# Substitutions at the interface of a nanobody with a YolD-like protein

The target was a YolD-like protein, or possibly one domain of it: MAQSIHINTMREMLKAGDPVDITLWTKSGQIQRWRNCISLRYDFYKGVRRVKLLDSRQIRTVRDVCIFEINNLTVFL

The starting binder was a nanobody (VHH): QLQLVESGGGLVQAGGSMRLSCAASRNIINYILGWHRQAPGKQRELVAKISYGGTDYADSVKGRFTISRDNTKNTVYLQMNSLKVEDTAVYYCAATRLSTKETYWGQGTQVTVSS

Structure prediction before any mutation:
């Protein structure tokens, strides 16, 4: 059975500073899974988050509403 | 890494109540929390677990024990009511990271229930 959490709980999980795994929709409509990543910065007005993928040291951006799993928990709005 | 320190144990009369606390050294929002216990000469057993899917209890404590967590205080609690001599054990706090499934343990707190 899949467990689910509200997006506000997801935001708190991201802010806690622990590495997390997230699954998200890309701009092109594809599903990607980013593992072992930390949240660096959140732009409240644009709803965009900067995330560092620790294994590759890449920095990427994602809209919070496009994240639908965190740590194997489903995210609802 | 994650450090857990239990408190609240001690001596209590059968039928009484006691609340255990477990303080974590950092934010616990990314963890599943639980309480285990080990009586002399027995294996450590799960008592209570709290996850994002709800709570789970050992049959022997259902209706008497309640697990709760306060993420703002990085603390997990075990409220123990209607205590029995059989509840006598060392109680351990456990935290399991959601992403890696690694489990961290506290040092334990003794609970002794006298008749």

Residues are numbered sequentially along each chain, not by an antibody scheme. The target site spanned helical residues (Thr9, Glu12, Met13, Ala16), strand residues (including Gln3, Ile5, Val20 and Leu73) and loop residues (including Asp18, Pro19 and Asn71). Initially, the binder's CDR1 lay against the helix and Asp18, CDR2 met Gln3, Ile5, Met13 and Leu73, and CDR3 reached Asp18 and Asn71.

Each round modified the parent, meaning the best design so far. All structures and outcomes were computed, not measured, and may be mistaken.

## Round 1: G53V

With G53V, the predicted association with the target deteriorated. Gly53, in CDR2, had formed a backbone hydrogen bond to target Gln3. Valine instead rested against target Met1, and binder Tyr52 lost contact with target Met13. The β-branched side chain may have disfavoured the backbone geometry needed for that bond.

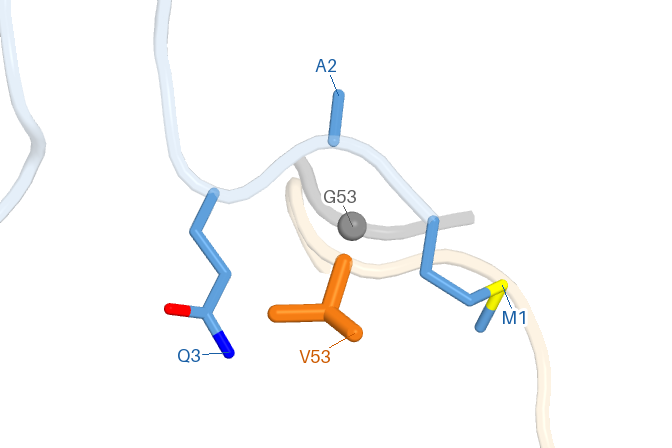
G53V near target Met1, Ala2 and Gln3, with the old side chain gray, the new one orange and target residues blue. Throughout, dashed lines are the polar contacts of just the one model drawn; the text follows the consensus of the predictions, so the two can differ.

## Round 2: N30F

Judged against the parent, N30F conferred greatly diminished predicted binding. Asn30, in CDR1, had nestled against target Met13 and Asp18, hydrogen-bonding to the Met13 backbone, Asp18 and Asn71. The variant could not be placed reliably, plausibly because a bulky phenyl ring supplies none of those bonds.

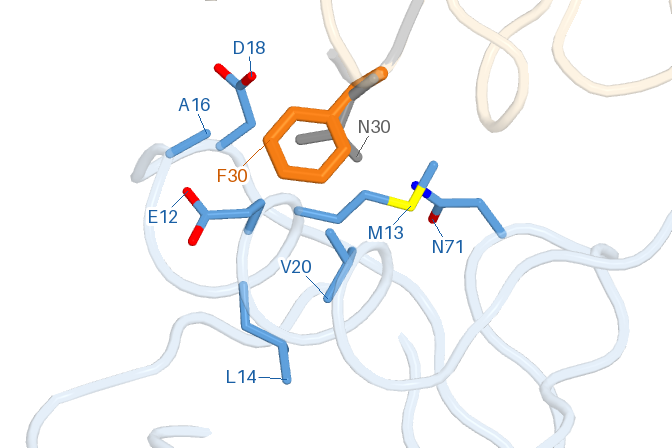
N30F overlaid on the parent's pose, near target Met13, Asp18 and Asn71.

## Round 3: I29Y

The prediction for I29Y was a large loss of binding. Tyrosine kept this CDR1 position's contacts with target Glu12 and Met13 and added Thr9, while binder Tyr52 exchanged target Met13 for Thr9. The larger ring may have crowded the helix face, although the contacts do not explain so large a loss.

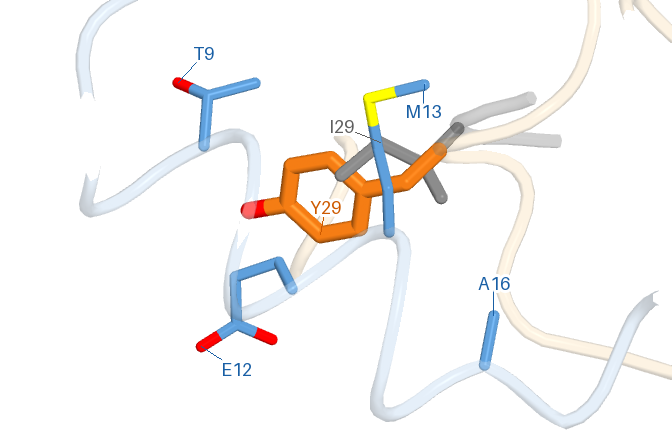
I29Y beside target Thr9, Glu12, Met13 and Ala16.

## Round 4: S51H and G53N

With S51H and G53N, the modelled association deteriorated sharply. In CDR2, His51 hydrogen-bonded to target Gln3, which serine had only grazed, whereas Asn53 touched Gln3 without glycine's backbone bond. Losing that bond may again have mattered, but neither substitution was tested alone.

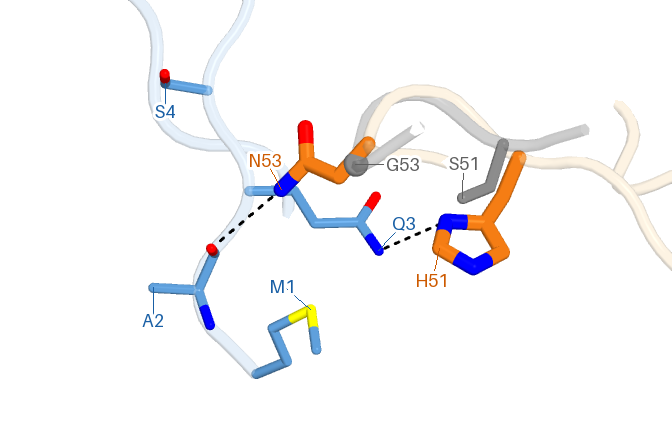
S51H and G53N beside target Met1 through Ser4.

## Round 5: N30Y

Relative to the parent, N30Y conferred much weaker predicted binding, and no dependable complex emerged. Tyrosine can hydrogen-bond, but its hydroxyl probably lay too far out to replace the compact amide's bonds to target Met13, Asp18 and Asn71.

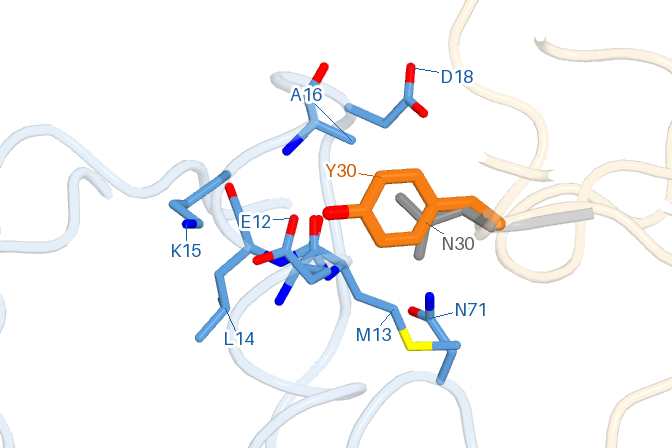
N30Y overlaid on the parent's pose, near target Met13, Asp18 and Asn71.

## Round 6: N30Y and G53V

The computed result for N30Y with G53V was a large loss. The pair replaced residues that had hydrogen-bonded around target Asp18 and at Gln3, and the binder's placement became uncertain. Each had been unfavourable alone, and the starting design remained the parent.

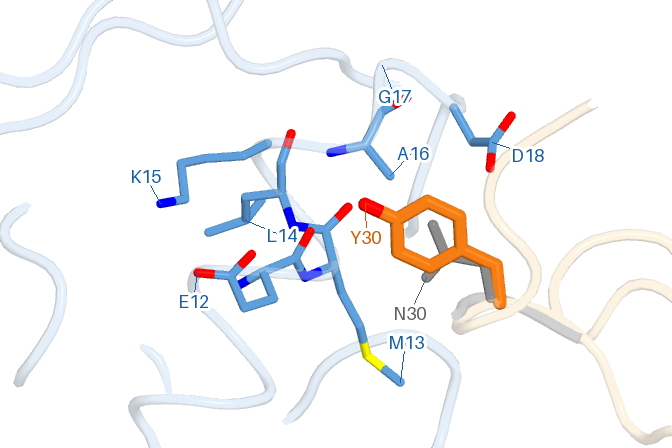
N30Y overlaid on the parent's pose, beside target Glu12 through Asp18.

## Round 7: S51Q and G53E

With S51Q and G53E, the predicted association improved, and both were carried forward. Whereas binder Ser51 had only brushed target Gln3, Gln51 bonded to it through its own backbone and also hydrogen-bonded to the backbone of target Asn71. Binder Glu53 kept the backbone bond to Gln3, and Gly54 gained one.

Elsewhere, binder Tyr31 gained a hydrogen bond to target Asp18, and binder Tyr52 traded target Met13 and Leu73 for Thr9. More extensive backbone bonding may have secured CDR2 against the strand, although neither substitution can be credited separately.

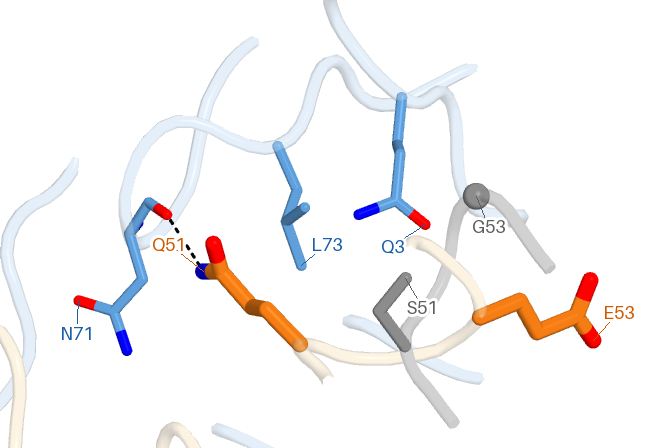
S51Q and G53E with target Gln3, Asn71 and Leu73.

## Round 8: N30M and R97H

Against the new parent, N30M with R97H conferred greatly diminished predicted binding. Binder Met30 lay against target Met13 and Val20 without asparagine's hydrogen bonds. In CDR3, Arg97 had contacted target Pro19, whereas His97 bonded to Asp18. Binder Tyr31 lost target Asp18, and the bond to target Asn71 passed from binder Gln51 to Ser99. The new contacts apparently could not offset the disrupted polar network, though the substitutions' effects were not separated.

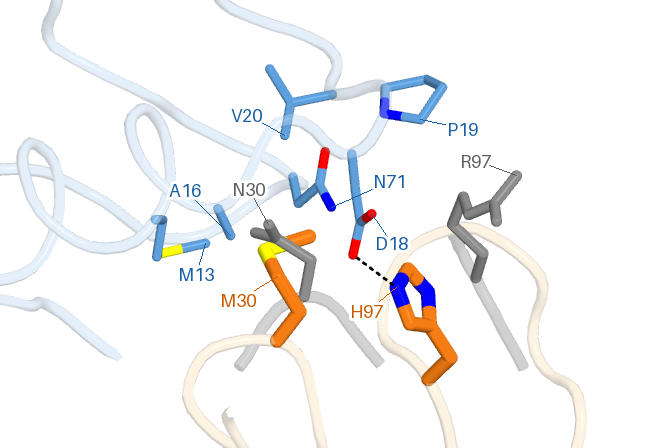
N30M and R97H near target Met13, Asp18, Pro19 and Val20.

## Round 9: N27W

The prediction for N27W was a large loss. Asn27, in CDR1, had only skirted target Ala16 and Asp18, while tryptophan lay against Glu12 and Ala16. This closer contact offered no clear explanation for the decline.

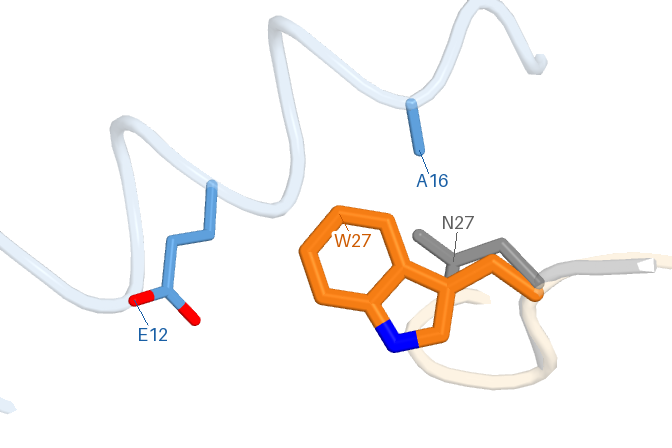
N27W beside target Glu12 and Ala16.

## Round 10: N30L

With N30L, the modelled association deteriorated severely, leaving no reliable binding arrangement. Leucine is close to asparagine in size and shape, but its side chain cannot hydrogen-bond to target Asp18 or the Met13 backbone. This suggested that the position needed precisely placed polar groups as well as a steric fit.

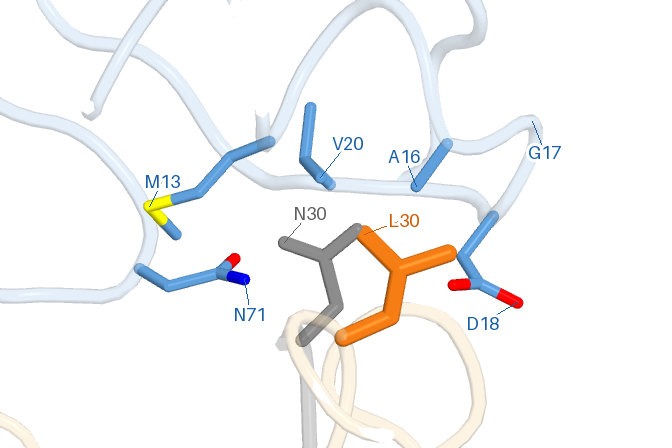
N30L overlaid on the parent's pose, near target Met13, Asp18 and Val20.

## Round 11: R26G and N27E

Compared with the parent, R26G with N27E conferred far weaker predicted binding, and the complex could not be modelled with confidence. The pair removed the arginine that had salt-bridged target Asp18 and put a carboxylate at the neighbouring CDR1 position. Attraction may have given way to repulsion, but the individual contributions remained unresolved.

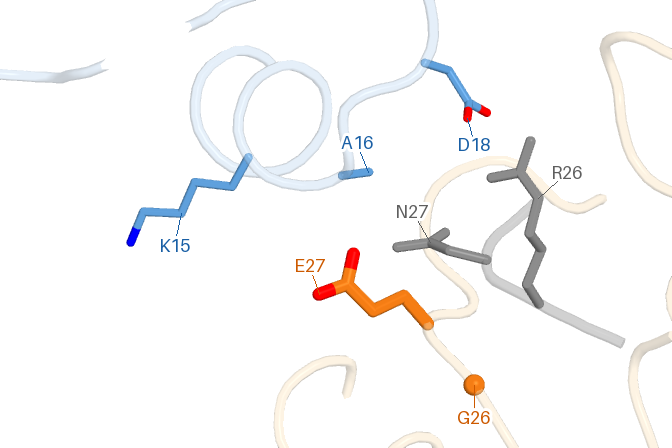
R26G and N27E near target Lys15, Ala16 and Asp18.

## Round 12: Y52V

The computed result for Y52V was a loss. The CDR2 tyrosine had covered target Gln3, Ile5 and Thr9, whereas valine met Ile5, Thr9 and Met13. Binder Tyr31 lost its hold on target Asp18, and binder Gln51 its backbone bond to target Gln3. Valine thus kept hydrophobic contact, but the ring may also have helped position the surrounding interface.

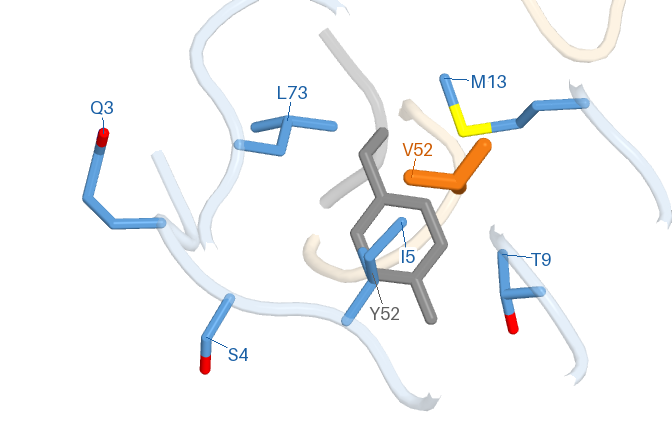
Y52V among target Gln3, Ile5, Thr9, Met13 and Leu73.

## Round 13: R97V

With R97V, the predicted association improved, and this variant became the parent. Binder Arg97 had salt-bridged target Asp18 in the starting design, but by this stage it only leaned against Pro19. Valine scarcely reached that proline, so new contacts did not explain the gain. Removing a long, flexible, charged side chain that had lost its partner may have lowered the cost of binding.

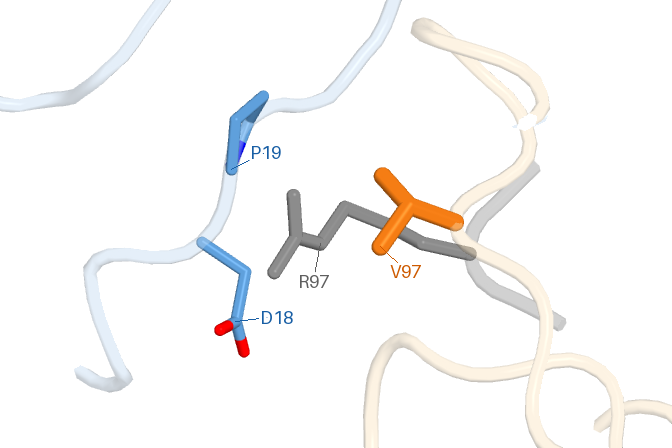
R97V beside target Asp18 and Pro19.

## Round 14: N27D and T55G

Judged against this parent, N27D with T55G conferred greatly diminished predicted binding. Binder Asp27 kept slight contact with target Ala16 but not Asp18, and CDR2 position 55 had no persistent contact before or after. Nevertheless, binder Gln51 and Gly54 lost their backbone bonds to target Gln3. Charge repulsion near Asp18 or a more flexible CDR2 could have been responsible.

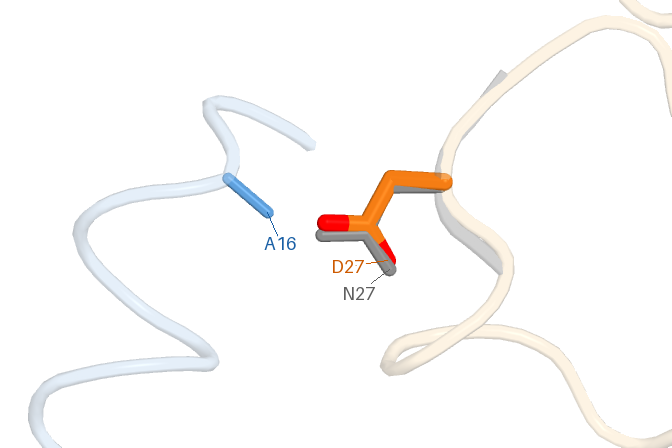
N27D beside target Ala16.

## Round 15: Y52S

The prediction for Y52S was a large loss, with no trustworthy placement of the binder. In the parent, Tyr52 had spanned target Gln3, Ile5, Thr9 and Leu73. Small, polar serine probably could not cover this largely hydrophobic patch, consistent with the milder penalty for valine.

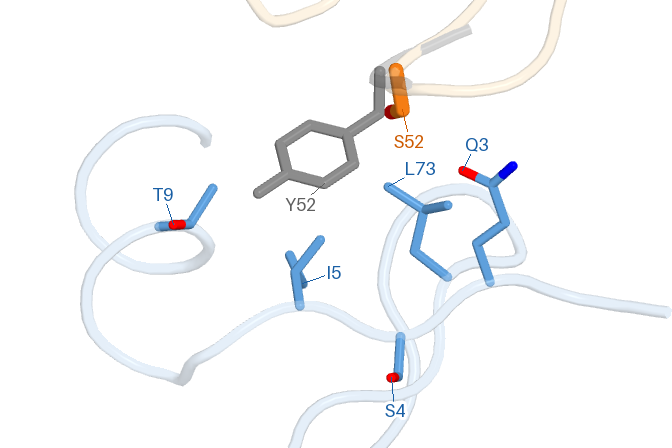
Y52S among target Gln3, Ile5, Thr9 and Leu73.

## Round 16: E53V and K101G

With E53V and K101G, the modelled association deteriorated sharply, and the binding geometry became uncertain. Binder Glu53 had made a backbone bond to target Gln3, while Lys101, in CDR3, had no stable target contact. The result echoed the valine of round 1, although an effect of glycine on CDR3 could not be excluded.

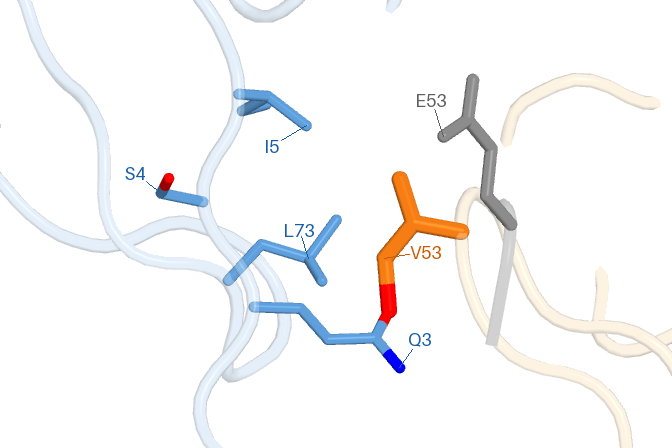
E53V near target Gln3, Ser4, Ile5 and Leu73.

## The best design and the target's preferences

The best predicted binder arose in round 13 and carried S51Q, G53E and R97V: QLQLVESGGGLVQAGGSMRLSCAASRNIINYILGWHRQAPGKQRELVAKIQYEGTDYADSVKGRFTISRDNTKNTVYLQMNSLKVEDTAVYYCAATVLSTKETYWGQGTQVTVSS

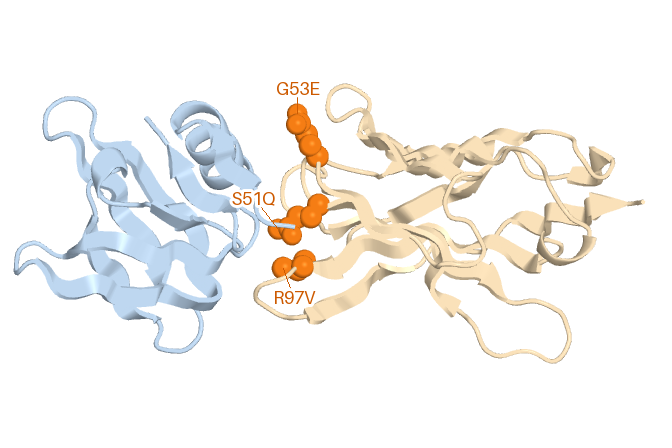
The final complex, with the target pale blue, the binder pale orange and side chains that differ from the start as orange spheres.

In CDR1, the predictions favoured a compact amide at position 30, bonding to target Asp18 and the Met13 backbone. It was flanked by aliphatic Ile29 against the helix and by Tyr31, which also bonded to Asp18. In CDR2, they favoured aromatic Tyr52 over target Ile5, Thr9 and Leu73, together with the Gln51 and Glu53 pair, whose backbones joined Gly54 in bonding to target Gln3. In CDR3, valine was preferred to arginine at position 97, while the untested Leu98, Ser99 and Thr100 covered target Asn71, Pro19 and Val20.

The predictions disfavoured aromatic or aliphatic replacements for binder Asn30, large rings at positions 27 and 29, small residues at 52 and valine at 53. Acidic residues at 27 and glycine at 26, 55 or 101 also warranted caution, although they appeared only in paired substitutions. Overall, the models favoured preserving the hydrogen bonds around target Gln3 and Asp18 over adding bulk for extra contact.